# Tuning a nanobody against a halobacterial DUF3006 protein

The target is a DUF3006 domain-containing protein from Halobacteria, possibly a single domain of it: MSATYTAVLDRIVDGETAVLLLEEDESVREERTVPVADLPEAGRHEGAVFELEVTEDSILEATYRPDAERERRERMQDRFDDLSERLSDE

The starting binder is a nanobody: QVQLVESGGGMVQPGGSLRLSCAASGFSISYLRLSWVRRAPGKGPEWVSTIESDGITTSYAESVEGRFTISRDNAKNTLYLQMNSLKPEDTALYYCAKQYNVGGTLLFEYWGQGTQVTVSS

The predicted pose of the binder on its target:
Amino acid sequence: MSATYTAVLDRIVDGETAVLLLEEDESVREERTVPVADLPEAGRHEGAVFELEVTEDSILEATYRPDAERERRERMQDRFDDLSERLSDE
Amino acid sequence: QVQLVESGGGMVQPGGSLRLSCAASGFSISYLRLSWVRRAPGKGPEWVSTIESDGITTSYAESVEGRFTISRDNAKNTLYLQMNSLKPEDTALYYCAKQYNVGGTLLFEYWGQGTQVTVSS
Repeated sequence: MSATYTAVLDRIVDGETAVLLLEEDESVREERTVPVADLPEAGRHEGAVFELEVTEDSILEATYRPDAERERRERMQDRFDDLSERLSDE
Repeated sequence: QVQLVESGGGMVQPGGSLRLSCAASGFSISYLRLSWVRRAPGKGPEWVSTIESDGITTSYAESVEGRFTISRDNAKNTLYLQMNSLKPEDTALYYCAKQYNVGGTLLFEYWGQGTQVTVSS
């Protein structure tokens, strides 16, 4: 039995092991590791967003989602910019 | 629902101490890189401190190093900031947030409402 999750690459350890944070409703529910070489090359960086098909024991498939990564980065930037708007009252 | 809720702010005299808390609900902080960010009146957000998921690797802004200590208690799902030797320039609304490093850029997510710290005579 498999399930699909959104995952974010949090860090790469020793240049070899990717740590993925599996999310449900933008909430981190678990951490999984995978050899970085098993991920699509374009997504081998911190902040990359994937769609993962997983079982309890393994990751069956990882699909890199560059549009989701960009959208997520934009949301984080927009929130930061909203906090900065109060500077404009100079 | 995913929330970070800051507390522990208040009014204190210069030289005083406060301990801020950031409680997470709806998710576990065990895997997260977390930061304190503050916003003084009329200023933009200023990064204060970061703690890695290991609970040991920390960093601080130069303006607070030696005075502030970041820590976490994963069992209580809570992040802390111990603030000692407080100065008037530490007056700000303090937020906790999840930090990402994306291409060398610090980005923050899951902002709380903040807790006010006021340091005045």

The site spans strands, loops and a helical stretch. On the target's strands, hydrophobic Val8, Leu21 and Val28 lie among charged residues such as Asp10 and Arg11, with Glu46 in a loop. The helical stretch offers Arg72 and Arg73, followed by nonpolar Met76, Phe80 and Leu83.

Every structure and outcome here is a computational prediction, with nothing measured at the bench. Each candidate makes swaps in the binder's variable loops (CDRs) and is compared with the reference, the best design so far. Numbering runs sequentially along each chain and follows no antibody scheme.

## 1. N101H and L107T

In CDR3, Asn101 grazes target Glu46, while Leu107 rests on target Arg73 and Met76. Swapping both gives a predicted loss, and the candidate has no reliable placement on the target. Threonine may be too short and polar to cover the surface that leucine does, though the histidine could also be responsible.

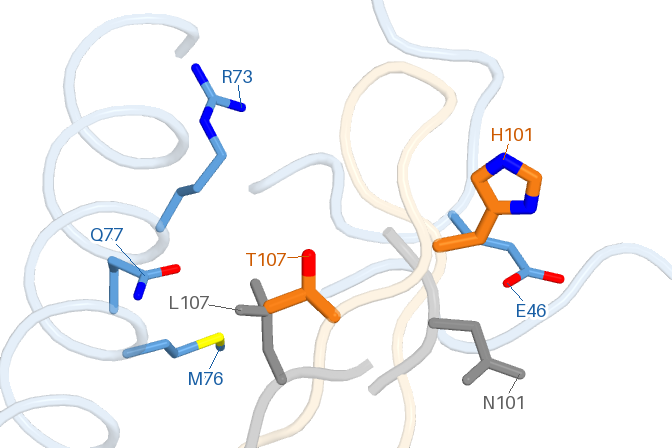
L107T and N101H near target Glu46, Arg73, Met76 and Gln77, with old side chains in gray, new ones in orange and target residues in blue. Each close-up shows one of several predicted models, with close polar atoms joined by dashes; the description keeps to bonds found in a majority of the models.

## 2. R33S and S53Y

Arg33 in CDR1 sits at the edge of contact with target Asp10 and Glu46, and Ser53 in CDR2 skims target Arg11. This candidate is a poorer predicted binder. Its position is uncertain, but removing a positive charge beside acidic target residues is a plausible cost.

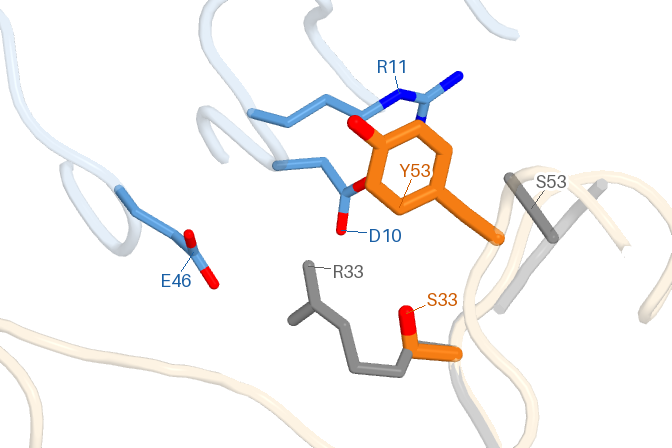
S53Y and R33S laid onto the earlier design's pose, beside target Asp10, Arg11 and Glu46.

## 3. F27Q and E109K

Phe27 in CDR1 brushes target Ser27 and Val28. Glu109 in CDR3 forms a salt bridge, a pairing of opposite charges, with target Arg72 and leans on Met76. Predicted binding is weaker, with no dependable geometry. The charge reversal is the likelier cause, since lysine would repel the arginine that glutamate attracts.

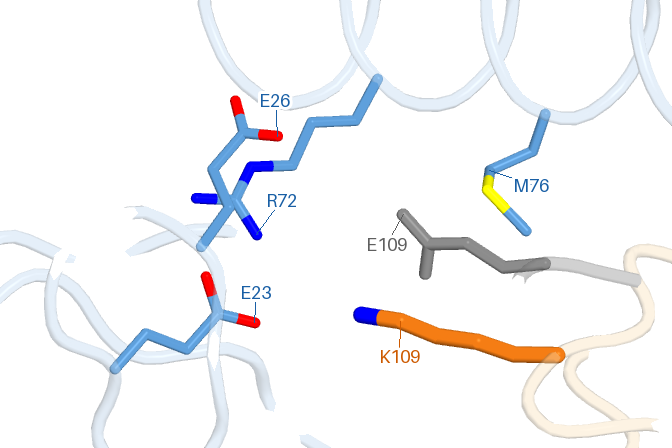
E109K with target Glu23, Glu26, Arg72 and Met76.

## 4. N101L and E109L

Leucine replaces both Asn101, lightly touching target Glu46, and Glu109, the partner of target Arg72 and Met76. The candidate underperforms in silico and cannot be placed with confidence. Leucine could suit the methionine, but it offers the arginine no countercharge, which may matter more.

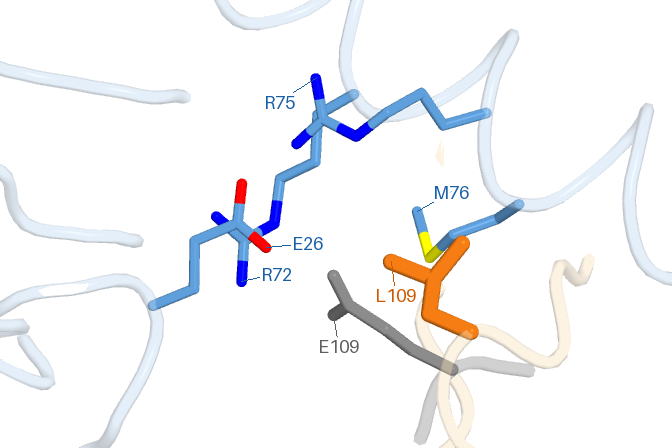
E109L laid onto the earlier design's pose, near target Arg72, Arg75 and Met76.

## 5. K98L and F108L

In CDR3, Lys98 makes a salt bridge to target Asp10, and Phe108 lies against target Phe80. The swaps are predicted to destabilize the complex, and no trustworthy arrangement emerges. A charge pair and an aromatic ring disappear together, so the cost cannot be assigned to either.

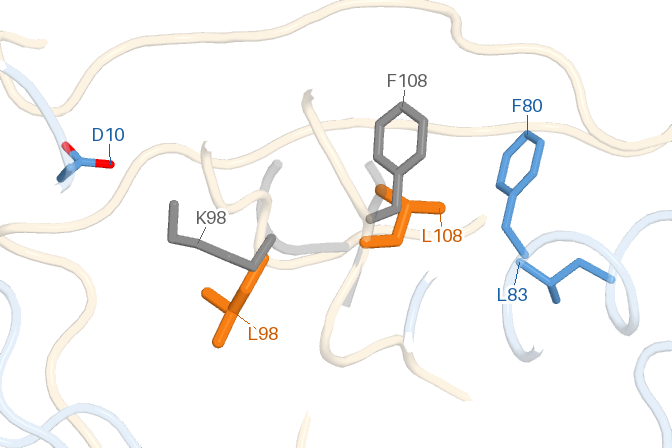
F108L and K98L with target Asp10, Phe80 and Leu83.

## 6. S53P and L107F

Binder Ser53 only just reaches target Arg11, while Leu107 covers target Arg73 and Met76. Predicted binding is about the same, so the starting design remains the reference. Pro53 settles against Arg11, and Phe107 keeps leucine's partners, suggesting that this patch has room for a ring.

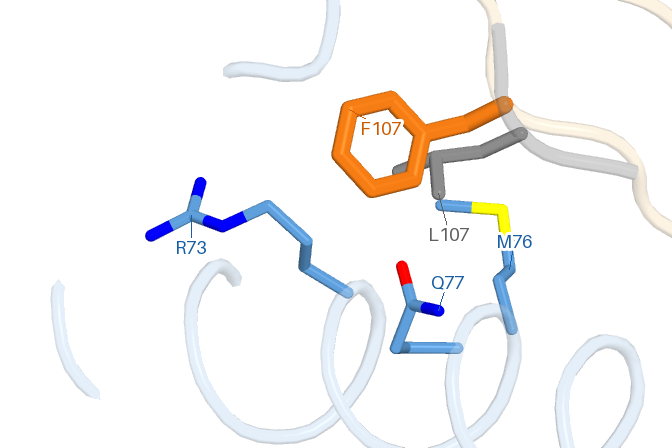
L107F beside target Arg73, Met76 and Gln77.

## 7. Y100W and V102I

Tyr100 in CDR3 sits on target Val8 and Met76 and hydrogen-bonds to Arg72, while binder Val102 touches target Arg73. The result is a predicted gain, and this candidate becomes the reference.

Trp100 keeps the Val8 and Met76 contacts without the hydrogen bond, and Ile102 meets target Gly47. The larger side chains may bury enough surface to repay the lost bond, although their separate shares are unknown.

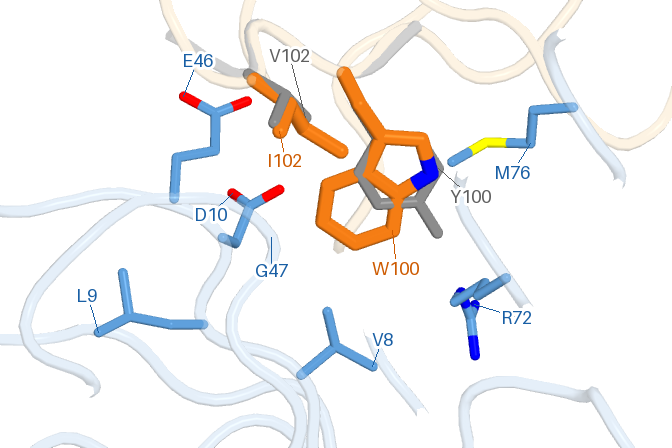
Y100W and V102I among target Val8, Gly47, Arg72 and Met76.

## 8. F27Q and L32F

In CDR1, Phe27 has only glancing contact with target Ser27, and Leu32 rests on target Val28. The candidate ties in silico and is set aside. Gln27 contacts Ser27 and hydrogen-bonds to the Val28 backbone, Phe32 stays on Val28, and the backbone of binder Gln1 bonds to Ser27. Such peripheral hydrogen bonds may simply replace bonds to water.

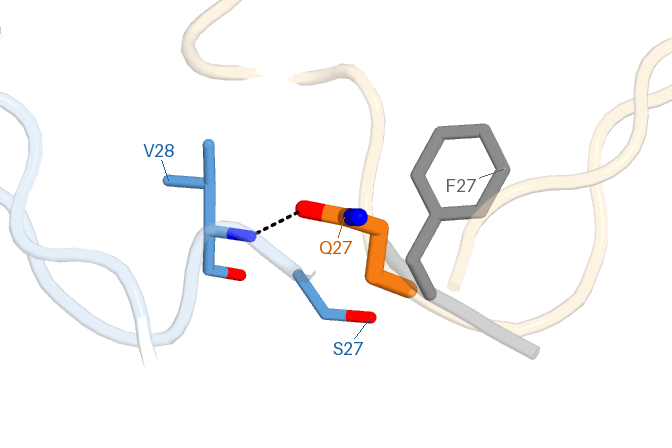
F27Q next to target Ser27 and Val28.

## 9. R33Y and N101D

In the current reference, target Glu46 forms a salt bridge with binder Arg33 and a hydrogen bond with the backbone of binder Asn101. Replacing both weakens predicted binding and leaves the pose unresolved. Removing a positive charge while adding a negative one probably suits this acidic patch poorly.

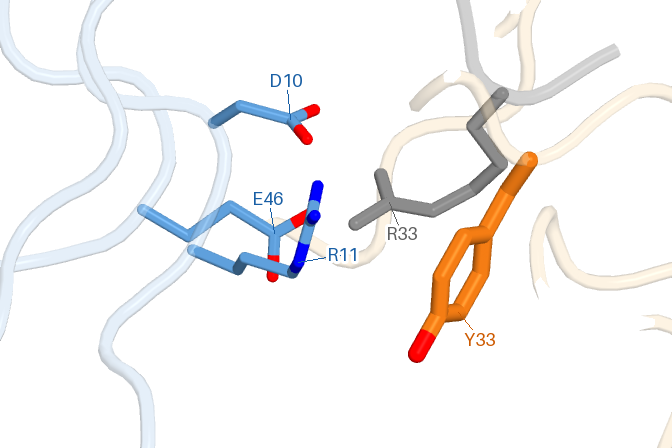
R33Y with target Asp10, Arg11 and Glu46.

## 10. L32F and S53M

Binder Leu32 contacts target Val28, and Ser53 now hydrogen-bonds to target Arg11. This pair brings a predicted loss. Phe32 reaches target Leu21 as well as Val28, while Met53 trades the hydrogen bond for packing against Arg11. The contacts alone do not explain the decline.

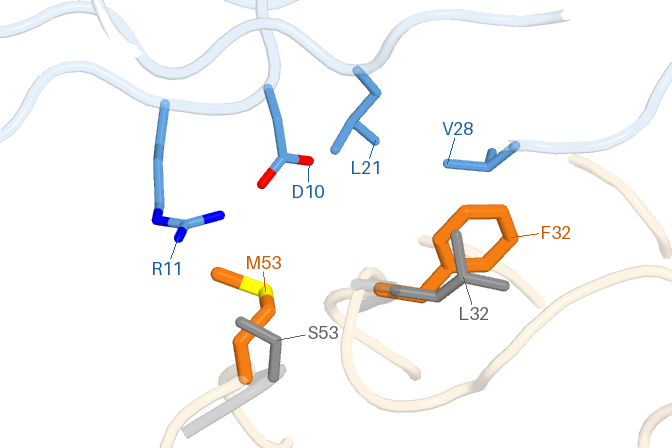
L32F and S53M near target Arg11, Leu21 and Val28.

## 11. S53W and F108R

These swaps replace Ser53, hydrogen-bonded to target Arg11, and Phe108, nestled against target Phe80. The candidate is a far poorer predicted binder, with no credible docking position. Burying arginine's charge on a hydrophobic patch is probably costly, and tryptophan may add crowding in CDR2.

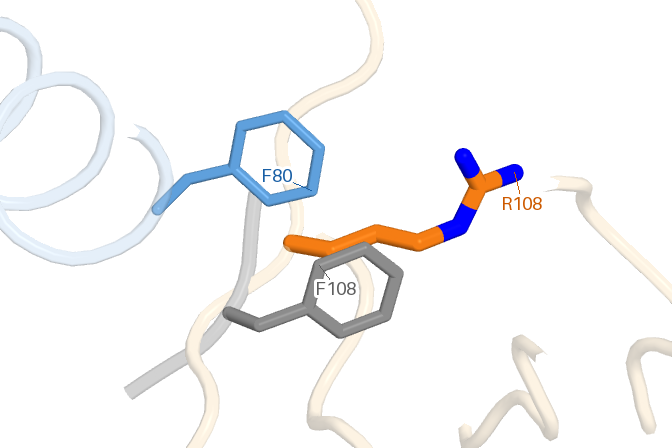
F108R beside target Phe80.

## 12. F27L and E109W

Binder Phe27 scarcely meets target Ser27, whereas Glu109 pairs with target Arg72 and touches Met76. The predicted loss is large, and the binding geometry is uncertain. Tryptophan cannot reproduce the salt bridge, and its bulk may be hard to fit against the helix.

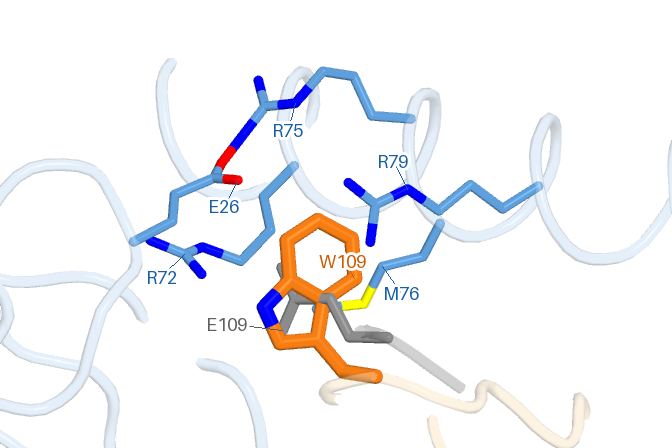
E109W among target Arg72, Arg75, Met76 and Arg79.

## 13. S53Y and N101K

Binder Ser53 hydrogen-bonds to target Arg11, and Asn101 uses its backbone to bond to target Glu46. Predicted binding is essentially unchanged, and the reference stays.

Tyr53 lies against Arg11, and Lys101 preserves the backbone bond, which needs no particular side chain. Elsewhere, binder Phe27 picks up target Val28 while framework Trp111 loses target Arg79, so small effects may cancel.

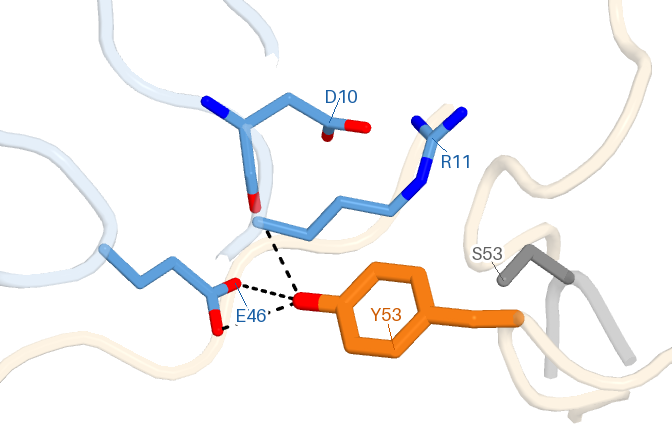
S53Y near target Asp10, Arg11 and Glu46, with the old binder laid onto the new pose.

## 14. L107E and E109V

In CDR3, Leu107 spans target Arg73, Met76 and Gln77, and Glu109 engages target Arg72 and Met76. The swaps are predicted to destabilize the complex severely, leaving no convincing pose. A glutamate at 107 apparently cannot stand in for the one at 109, and it would put a charge where leucine covers methionine.

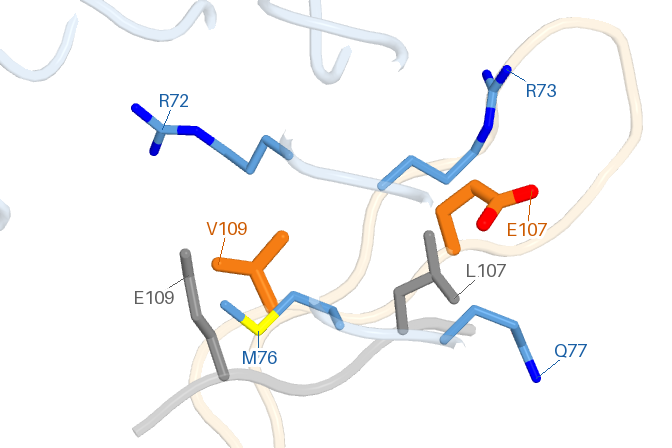
L107E and E109V with target Arg72, Arg73, Met76 and Gln77.

## 15. S53P and L107Y

Proline replaces Ser53, the hydrogen-bond partner of target Arg11, and tyrosine replaces Leu107 over target Arg73, Met76 and Gln77. This candidate outperforms the reference in silico, and both swaps carry forward.

Pro53 rests on Arg11, and Tyr107 on Arg73 and Met76. A ring with a polar tip may suit a surface mixing arginine and methionine. Candidate 6, with proline and phenylalanine, only ties, which hints at a role for the hydroxyl, but its different residues at 100 and 102 blur the comparison.

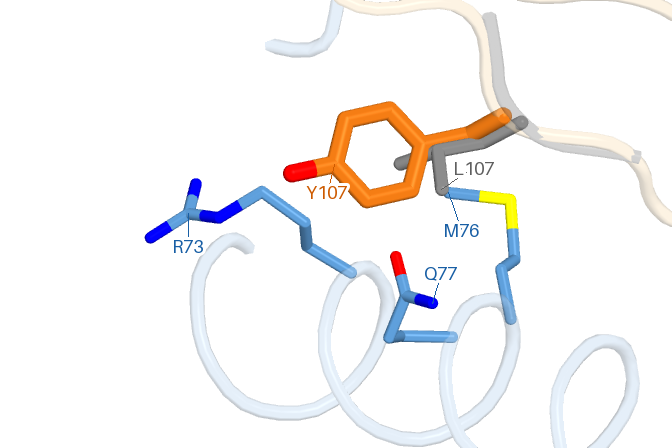
L107Y beside target Arg73, Met76 and Gln77.

## 16. R33Y and P53H

Binder Arg33 is paired with target Glu46, and Pro53 leans on target Arg11. With both replaced, predicted binding is weaker. Tyr33 and His53 gather on Arg11, the histidine adding a hydrogen bond, while binder Tyr110 loses one to target Glu23. The new contacts probably fail to repay the missing salt bridge, consistent with the other candidates that remove Arg33.

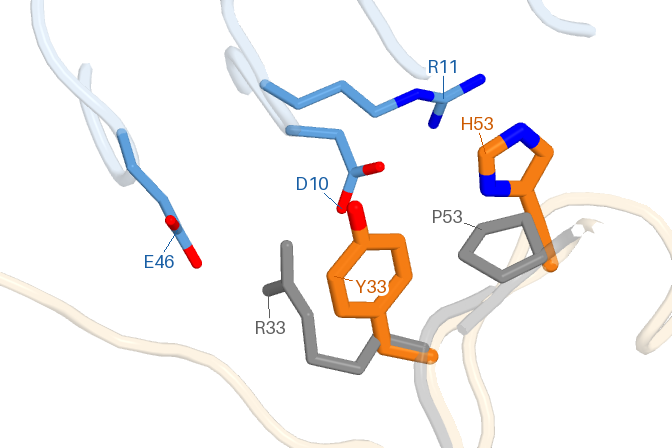
R33Y and P53H with target Asp10, Arg11 and Glu46.

## 17. Y31L and K98M

Tyr31 in CDR1 lies across target Val28, Glu30 and Glu31, and Lys98 in CDR3 holds its salt bridge to target Asp10. The candidate is a better predicted binder and takes over as the reference.

Leu31 keeps tyrosine's partners, and Met98 only grazes target Leu21 and Val28. Around them, binder Arg33 switches from target Glu46 to Asp10, despite nearing the like-charged Arg11, and binder Trp100 gains Leu21. Binder Val2 and Asn101 release target Ser27 and Glu46, respectively. Lysine may be dispensable here because arginine takes over its role, though neither swap is tested alone.

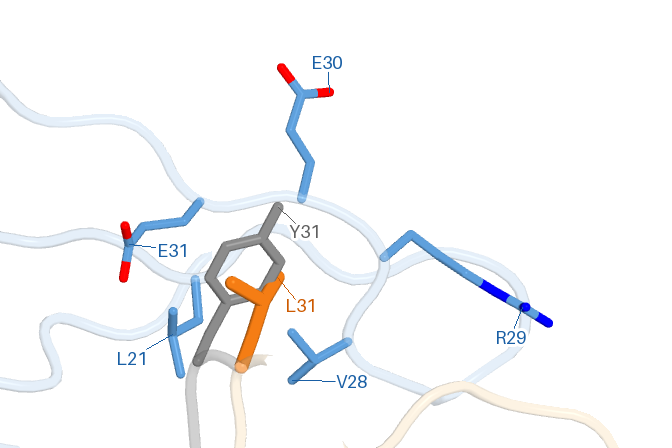
Y31L near target Val28, Glu30 and Glu31.

## 18. L31I and Q99A

Binder Leu31 covers target Val28, Glu30 and Glu31, while Gln99 in CDR3 has no lasting contact with the target. The swaps are predicted to stabilize the complex, and both are kept.

Ile31 meets the same residues, Ala99 likewise finds no consistent partner, and binder Val2 regains target Ser27. The contacts explain little. A snugger fit at 31 or a change in CDR3's preferred shape is possible.

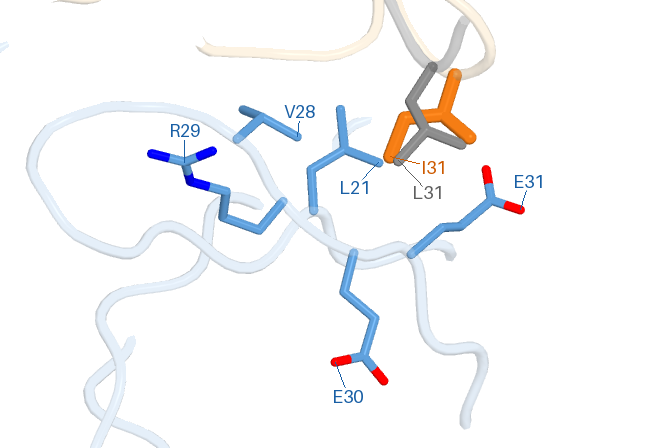
L31I near target Val28, Glu30 and Glu31.

## 19. M98K and W100Y

Both swaps restore starting residues in CDR3. Met98 brushes target Leu21 and Val28, while Trp100 sits against target Val8, Asp10, Leu21 and Met76. The outcome is a large predicted loss, so the reference stands.

Lys98 recovers its salt bridge to Asp10, Tyr100 its hydrogen bond to target Arg72, and Pro53 contact with target Arg11. However, tyrosine covers only Val8 and Met76, binder Ile102 loses target Glu46 and Arg73, and binder Gly103 loses its backbone bond to Glu46. Broad packing and the seating of CDR3 seem to outweigh the restored polar bonds.

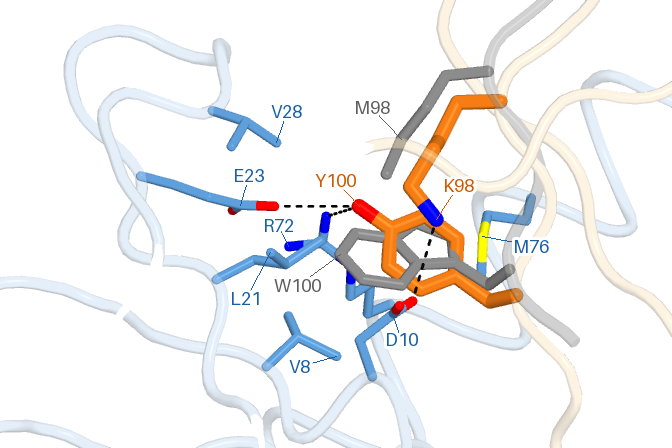
W100Y and M98K among target Val8, Asp10, Leu21, Arg72 and Met76.

## The resulting design

Candidate 18 is the best overall and a far better predicted binder than the start. It carries Y31I, S53P, K98M, Q99A, Y100W, V102I and L107Y, and its interface is modelled with confidence.

Its sequence is: QVQLVESGGGMVQPGGSLRLSCAASGFSISILRLSWVRRAPGKGPEWVSTIEPDGITTSYAESVEGRFTISRDNAKNTLYLQMNSLKPEDTALYYCAMAWNIGGTLYFEYWGQGTQVTVSS

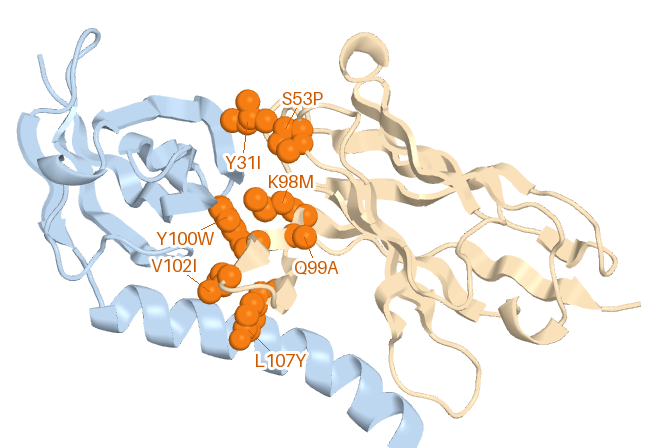
The whole final complex, with the target in pale blue, the binder in pale orange and side chains that differ from the start as orange spheres.

## What this target wants from a binder

The predictions favor a CDR3 rich in large hydrophobic and aromatic side chains. Binder Trp100 links the target's strands to Met76, Ile102 fits against target Glu46, Gly47 and Arg73, and Tyr107 covers target Arg73 and Met76. Binder Phe108 meets target Phe80, a patch it shares with framework Pro45 and Trp111. Also favored, each alongside another swap, are isoleucine at 31 over target Val28, proline at 53, methionine at 98 and alanine at 99.

The binder charges to keep are Glu109, facing target Arg72, and Arg33, facing target Asp10 or Glu46. Every candidate that replaces either underperforms in silico, as does each that replaces Phe108, although all carry a second swap.

The predictions argue against putting charges at binder positions 107 and 108, and against returning to lysine and tyrosine together at 98 and 100. Extra hydrogen bonds alone bring no dependable predicted gain. The favored design combines broad packing with salt bridges to target Arg72 and Asp10.